The binder covered a mostly helical patch on an NTP pyrophosphohydrolase MazG-like domain-containing protein. A stretch near the target's N-terminus supplied glutamates and lysines interspersed with leucine and alanine, and a second stretch, much later in the chain, added a piece of helix and the loop following it.

Target sequence: MEIDKFQKLIEEMYLKKDAKRGLSKTFMWFTEEVGELSRALRENNKEALKKEFADVLAWLFTLASLSGIKMEETIDKYTAGCPVCSRIPCACKEE

Starting antibody Fv: VH: QVQLVQSGAEVKKPGASVKVSCKAFGYTFTNSFIHWVRQAPGQGLEWVGWILPFSGITNYAQKFQGRVTMTRDTSISTAYMELSRLRSDDTAVYYCARGDNSILALDIWGQGTMVTVSS VL: DIQMTQSPSSVSASVGDRVTIACRASESLVDTVNWYQQRPGKAPQLLIYADDNLYSGVPSRFSGSGSGTDFTLTINSLQPEDFATYYCQQTDDFPYTFGGGTKLEIK

Predicted structure:
Amino acid sequence: MEIDKFQKLIEEMYLKKDAKRGLSKTFMWFTEEVGELSRALRENNKEALKKEFADVLAWLFTLASLSGIKMEETIDKYTAGCPVCSRIPCACKEE
Amino acid sequence: QVQLVQSGAEVKKPGASVKVSCKAFGYTFTNSFIHWVRQAPGQGLEWVGWILPFSGITNYAQKFQGRVTMTRDTSISTAYMELSRLRSDDTAVYYCARGDNSILALDIWGQGTMVTVSS
Amino acid sequence: DIQMTQSPSSVSASVGDRVTIACRASESLVDTVNWYQQRPGKAPQLLIYADDNLYSGVPSRFSGSGSGTDFTLTINSLQPEDFATYYCQQTDDFPYTFGGGTKLEIK
């Protein structure tokens, strides 16, 4: 499934609920889901980890839609290499 | 300056349709909801519905389901509300307003469009 | 639909007075009540959002308070430009419903 089609699907499922909730409360739910992903990483449960990545991804896409951001376009930042040094792999010095 | 500028007054006969436009200036049109609110002469405010210009998804008050259509053209930063099968009790000033998604309030209002329905 | 009952429907007051306007919701609300001012012949303007937050550029003599089902707009030291109609609105659920309005008139 393509990024733009997934974003549209998430909008069709949830946008009316997200509009009612508003941006701030939607972000709160996103942060809670990031916490669930963190737990799944620590517990080394591959099945739960896949689900938590999916949930975090869905909430992130909802935030983008509420903010008027096409997620397909956001990846353009990285398609020509590191956004700072333009290289693949990144050649920036670590600090 | 952020503003919403609406189309001019309309006089219609019962049974006709009206389409009101709302052009946005000074902000990114796709970042916020556009709500429509009407006010009959001497009366209070009544919410009609919203459109999210980014997606084109709409939500209408049940009272207007089947008679109202909200659309937008993102290339000219313009929202539209069309109300069909007009009745005399549809006579009102129709406002568009920007719905701020963070504060959940109608923070910028158009000047209003008077729609008069008379037989 | 959530109903908003606003009182009084009108009030007469003098410049310098303190005025309160009440709004009652048909069910409990959390941080979802807005207040608007509408001068004659003009579009409404946002005053207060999320019960008690002053919108940018609104004079500090306006304040909102309340919780649950009972909400209040207060205007301290009334000014000539404050004579208008005031509406509460809930944004807890769609449709966004407004109170019936309170007309503030000069005495």
């Amino acid at each position: 499934m393509e990024i733009d089609k997934f974003q549209k699907l998430i909008e069709e499922m949830y946008l009316k609920k997200d509009a009612k909730r508003g941006l701030s409360k939607t972000f709160m739910w996103f942060t809670e889901e990031v916490g669930e992903l963190s737990r799944a990483l620590r517990e080394n449960n591959k099945e739960a980890l896949k689900k938590e990545f999916a949930d975090v991804l869905a909430w992130l896409f909802t935030l983008a839609s509420l903010s008027g951001i096409k997620m397909e376009e956001t990846i353009d930042k990285y398609t020509a290499g590191c956004p700072v040094c333009s290289r693949i792999p990144c050649a920036c010095k670590e600090e | 300056q952020v503003q919403l500028v609406q189309s001019g007054a309309e006089v219609k006969k019962p049974g006709a349709s009206v389409k009101v436009s709302c052009k946005a200036f000074g902000y990114t049109f796709t970042n916020s909801f556009i709500h429509w609110v009407r006010q009959a002469p001497g009366q209070g405010l009544e919410w009609v519905g919203w459109i999210l210009p980014f997606s084109g998804i709409t939500n209408y008050a049940q009272k207007f389901q089947g008679r109202v259509t909200m659309t937008r053209d993102t290339s000219i930063s313009t929202a539209y509300m069309e109300l069909s099968r007009l009745r005399s009790d549809d006579t009102a000033v129709y406002y568009c307003a920007r719905g701020d998604n963070s504060i959940l309030a109608l923070d910028i209002w158009g000047q209003g469009t008077m729609v008069t329905v008379s037989s | 639909d959530i109903q908003m009952t606003q009182s009084p429907s009108s009030v007469s007051a003098s410049v310098g007075d303190r005025v309160t306007i009440a709004c009652r919701a048909s069910e409990s609300l959390v941080d979802t009540v807005n207040w608007y001012q509408q001068r004659p012949g003009k579009a409404p303007q946002l005053l207060i959002y999320a019960d008690d937050n002053l919108y940018s550029g609104v004079p500090s003599r306006f304040s909102g308070s309340g919780s649950g089902t009972d909400f209040t707009l207060t205007i301290n030291s009334l000014q000539p430009e404050d004579f208008a109609t005031y509406y509460c609105q809930q944004t807890d659920d769609f449709p966004y419903t407004f109170g019936g309005g309170t007309k503030l008139e000069i005495k």

All structures and binding effects described here were computed, and none was measured. Numbering runs sequentially along each chain, and binder residues are marked heavy or light. Each mutant was compared with the baseline, the best design up to that point. The first baseline was the starting Fv, which could not be placed reliably on the target.

## Mutant 1: heavy 54 and 101, light 94

With methionine in place of heavy Phe54, aspartate in place of heavy Asn101 and methionine in place of light Phe94, predicted affinity went down. Neither design had a trustworthy pose, and the three effects could not be separated. The starting Fv remained the baseline.

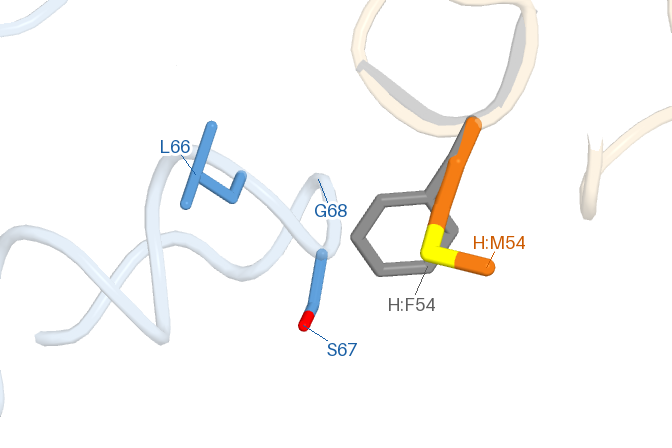
Methionine (orange) in place of heavy Phe54 (gray, overlaid on the mutant's pose), with target Leu66, Ser67 and Gly68 in blue. These views use one predicted model apiece and draw its polar contacts as dashes; a bond that most other predictions lack is treated as absent in the text.

## Mutant 2: heavy 52

Introducing methionine in place of heavy Leu52 gave looser predicted binding. This CDR-H2 side chain became longer and more flexible while staying hydrophobic, but there were no dependable contacts to explain the loss. Leucine stayed.

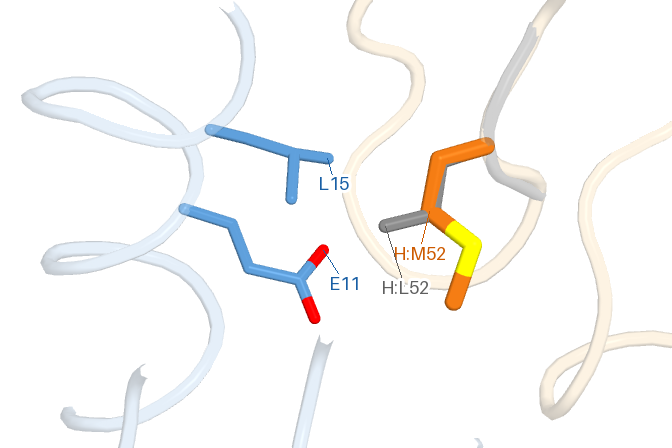
Methionine in place of heavy Leu52, overlaid near target Glu11 and Leu15.

## Mutant 3: heavy 50

The mutant with glutamate in place of heavy Trp50 underperformed the baseline in modelled binding and was dropped. Trading a broad CDR-H2 ring for a charge may have removed useful packing surface, though both poses were too uncertain to show it.

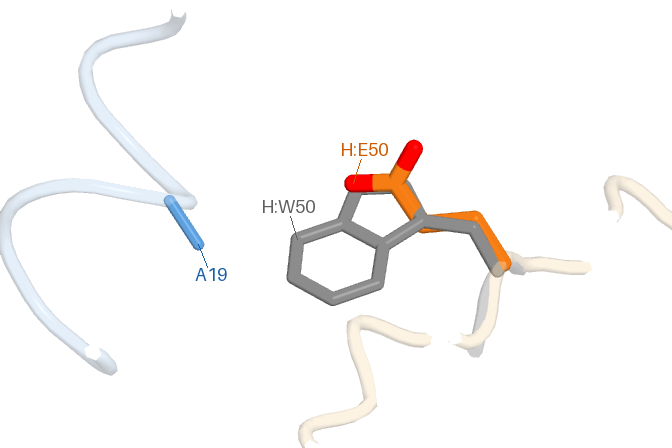
Glutamate in place of heavy Trp50, overlaid near target Ala19.

## Mutant 4: heavy 54

With serine in place of heavy Phe54, the computed interaction lost strength against the baseline. Serine stripped a hydrophobic ring from CDR-H2, but without a settled pose I could not name a lost contact. The baseline stood.

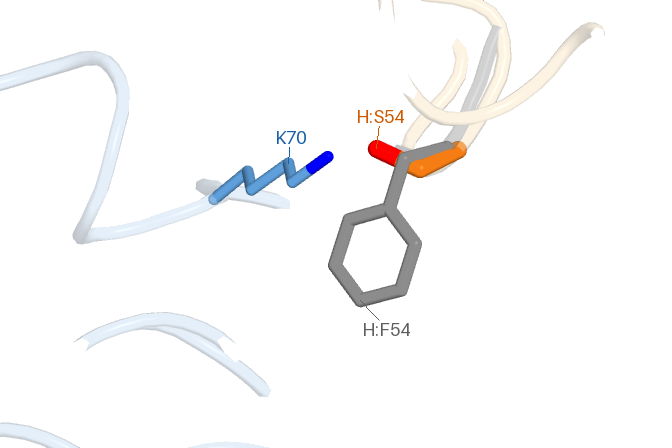
Serine in place of heavy Phe54, overlaid near target Lys70.

## Mutant 5: heavy 102

With aspartate in place of heavy Ser102, predicted affinity went up. The Fv now took a well-defined position, with this CDR-H3 aspartate hydrogen-bonded to target Ser24. A carboxylate reaches farther than a serine hydroxyl and is a strong acceptor, which probably helped anchor the loop. This mutant became the baseline.

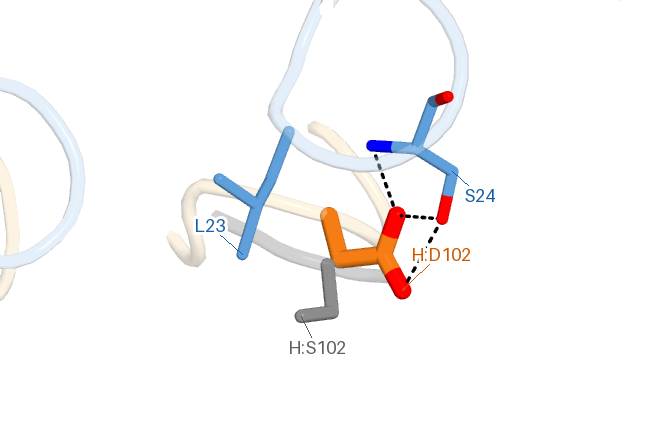
Aspartate in place of heavy Ser102, with target Leu23 and Ser24.

## Mutant 6: heavy 54

Putting serine in place of heavy Phe54 on this new baseline gave far looser predicted binding. The ring had rested against target Ser65, Gly68, Ile69 and Lys70, where helix gives way to loop, and without it the pose became uncertain. Serine was presumably too small and polar to cover that surface, and it was discarded.

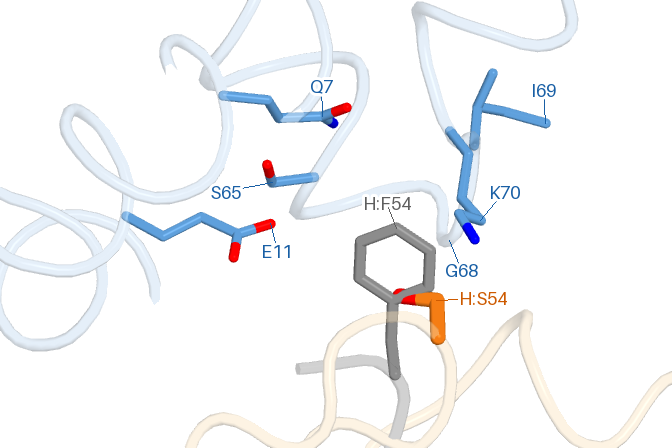
Serine in place of heavy Phe54, with target Ser65, Gly68, Ile69 and Lys70.

## Mutant 7: light 93

The mutant with glutamate in place of light Asp93 fell far short of the baseline in modelled binding. The CDR-L3 aspartate had formed a salt bridge with target Lys20, whereas the mutant had no reliable placement. Since the charge was unchanged, I suspect the extra methylene spoiled the geometry. Aspartate was retained.

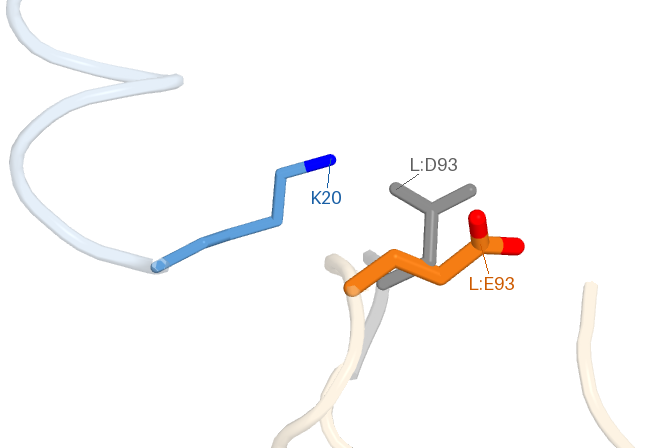
Glutamate in place of light Asp93, laid onto the earlier pose beside target Lys20.

## Mutant 8: heavy 50 and 101, light 92

With methionine in place of heavy Trp50, proline in place of heavy Asn101 and glutamate in place of light Asp92, the computed interaction lost much of its strength, along with its defined pose. The tryptophan had lain against target Leu15, Lys16 and Ala19, while the aspartate only grazed target Lys20. The asparagine, in CDR-H3, had made a backbone-to-backbone hydrogen bond with target Leu23 and another bond to the backbone of target Leu66. Proline lacks both a backbone NH and a side-chain amide, so it was a plausible culprit, but its effect was not isolated. None of the three was kept.

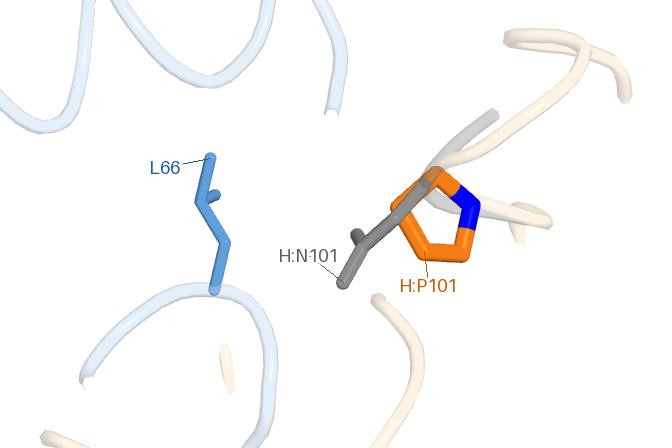
Proline in place of heavy Asn101, laid onto the earlier pose beside target Leu66.

## Mutant 9: heavy 54

With tyrosine in place of heavy Phe54, predicted affinity dropped sharply. One added hydroxyl turned the packing against target Ser65 and Gly68 through Lys70 into an unresolved arrangement. The site may have had no room, or no polar partner, beyond the ring's tip. The baseline was unchanged.

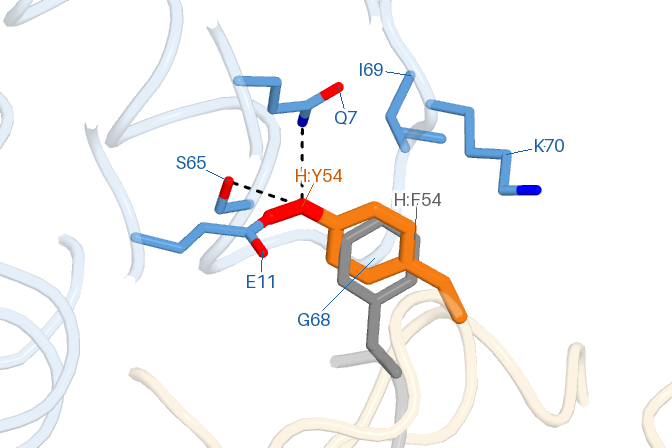
Tyrosine in place of heavy Phe54, with target Gln7, Glu11, Ser65 and Gly68 through Lys70.

## Mutant 10: heavy 58

Introducing tyrosine in place of heavy Thr58 gave much looser predicted binding and no credible pose. The threonine had merely brushed target Lys16, too little to explain the loss. A bulky ring might have disturbed CDR-H2 itself. Threonine stayed.

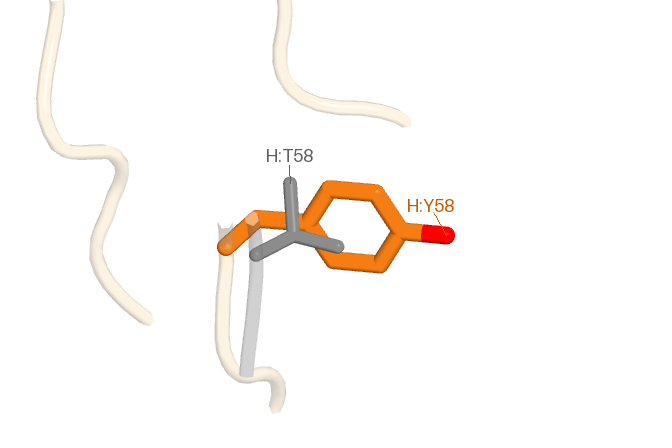
Tyrosine in place of heavy Thr58, with no target residue near enough to draw.

## Mutant 11: heavy 52

The mutant with histidine in place of heavy Leu52 far outperformed the baseline in modelled binding. Both side chains leaned on target Leu15, so the contacts did not account for the gain. A flat, partly polar ring may have suited this spot better than either leucine or methionine. Histidine joined heavy Asp102 in the baseline.

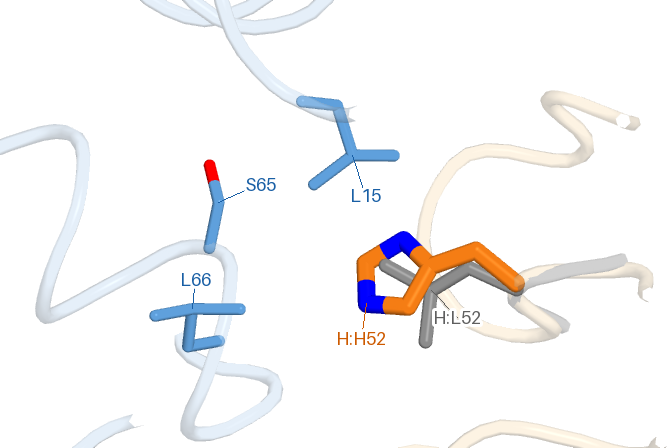
Histidine in place of heavy Leu52, with target Leu15, Ser65 and Leu66.

## Mutant 12: heavy 33

With isoleucine in place of heavy Phe33, the computed interaction weakened greatly and the placement became unreliable. This CDR-H1 ring had spanned target Leu15, Ala19 and Leu66, a hydrophobic patch built from both stretches of the site. Isoleucine is also hydrophobic, but its shorter, branched shape probably could not bridge them. Phenylalanine was retained.

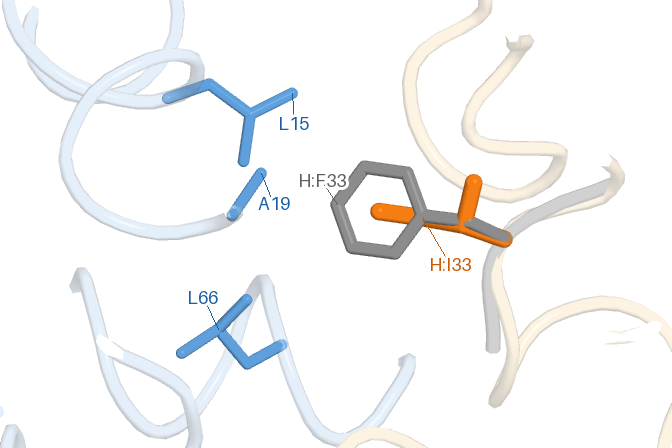
Isoleucine in place of heavy Phe33, laid onto the earlier pose with target Leu15, Ala19 and Leu66.

## Mutant 13: heavy 50, 54 and 57

With aspartate in place of heavy Trp50, asparagine in place of heavy Phe54 and tyrosine in place of heavy Ile57, predicted affinity fell steeply. In the baseline, the tryptophan had covered target Lys16 and Ala19, the phenylalanine target Ser65 and the nearby loop, and the isoleucine target Glu11, Glu12 and Leu15. No clear pose survived. Replacing two rings with small polar groups likely cost packing, though the blame could not be apportioned. All three mutations were dropped.

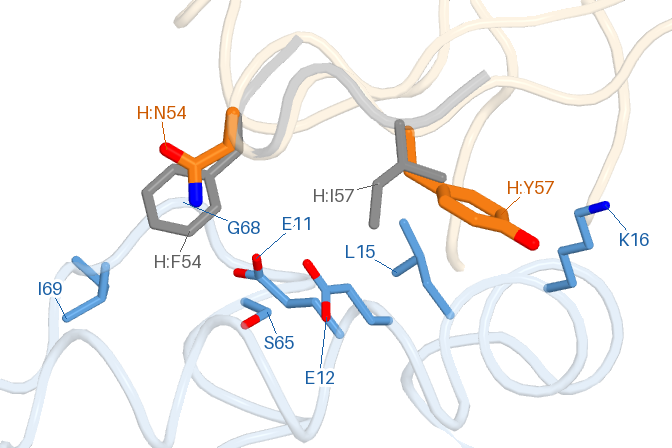
Asparagine in place of heavy Phe54 and tyrosine in place of heavy Ile57, laid onto the earlier pose with target Glu11, Glu12, Leu15, Ser65 and Gly68.

## Mutant 14: heavy 31 and 54, light 94

Introducing threonine in place of heavy Asn31, leucine in place of heavy Phe54 and tyrosine in place of light Phe94 gave tighter predicted binding. In CDR-H1, threonine skimmed target Leu66, Ser67 and Gly68 just as asparagine had. Leucine kept the packing against target Ser65, Gly68 and Lys70 but gave up Ile69. In CDR-L3, tyrosine preserved the ring's contacts with target Lys16 and Lys20 and added a hydrogen bond to the Lys16 backbone.

Heavy His52 also now met target Ser65 and hydrogen-bonded to its backbone, perhaps because the smaller leucine let CDR-H2 settle. Either new bond could have helped, but no single mutation could be credited. All three entered the baseline.

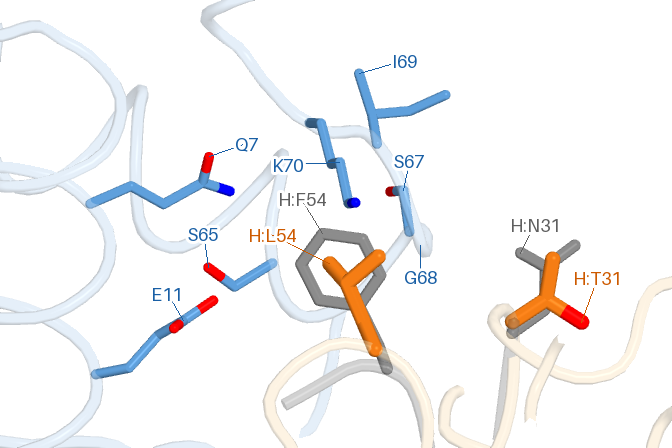
Leucine in place of heavy Phe54 and threonine in place of heavy Asn31, with target Ser65 and Ser67 through Lys70.

## Mutant 15: heavy 50

The mutant with glutamine in place of heavy Trp50 greatly underperformed the baseline in modelled binding. The indole had stretched across target Leu15, Lys16 and Ala19, and glutamine left the Fv without a convincing position. As with the other replacements here, the likely problem was the loss of a broad, rigid face against the helix. Tryptophan stayed.

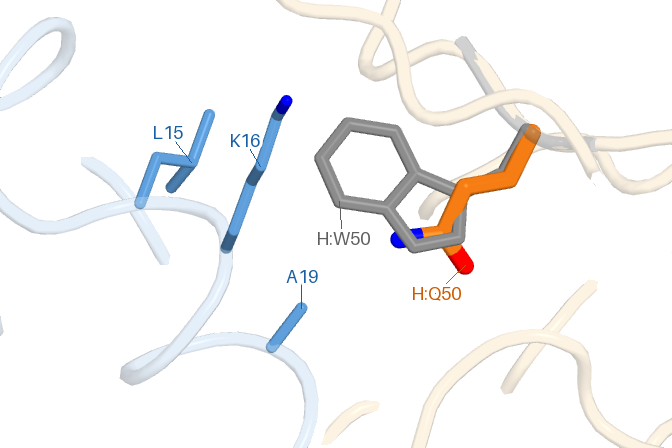
Glutamine in place of heavy Trp50, laid onto the earlier pose with target Leu15, Lys16 and Ala19.

## The best design

Mutant 14 ranked highest, with a confidently modelled interface and far better predicted binding than the starting Fv. It carried heavy Thr31, His52, Leu54 and Asp102, together with light Tyr94.

Final sequence: VH: QVQLVQSGAEVKKPGASVKVSCKAFGYTFTTSFIHWVRQAPGQGLEWVGWIHPLSGITNYAQKFQGRVTMTRDTSISTAYMELSRLRSDDTAVYYCARGDNDILALDIWGQGTMVTVSS VL: DIQMTQSPSSVSASVGDRVTIACRASESLVDTVNWYQQRPGKAPQLLIYADDNLYSGVPSRFSGSGSGTDFTLTINSLQPEDFATYYCQQTDDYPYTFGGGTKLEIK

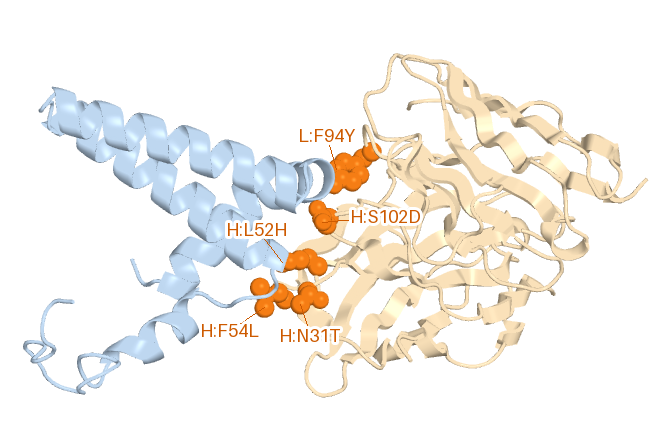
The whole final complex, with the target pale blue, the binder pale orange and the side chains that differ from the start as orange spheres.

## What this target wants

The predictions favored broad aromatics, heavy Phe33 and Trp50, over the hydrophobic centre around target Leu15 and Ala19, with heavy Ile57 packed alongside. They preferred histidine at heavy 52, between target Leu15 and Ser65, and a nonpolar leucine or phenylalanine at heavy 54, against the loop at target Gly68.

Around that centre they favored polar groups of the proper reach: heavy Asp102 for target Ser24, light Asp93 for target Lys20, and heavy Asn101 and light Tyr94 for the target's backbone, although those last two positions were never changed alone. Heavy Asn59, heavy Leu104 and light Tyr96 completed the modelled rim at target Lys16, Gly22 and Lys20, respectively.

The changes to avoid, by these predictions, were removing the ring at heavy 33 or 50, methionine at heavy 52, serine or tyrosine at heavy 54, tyrosine at heavy 58, and lengthening the acid at light 93.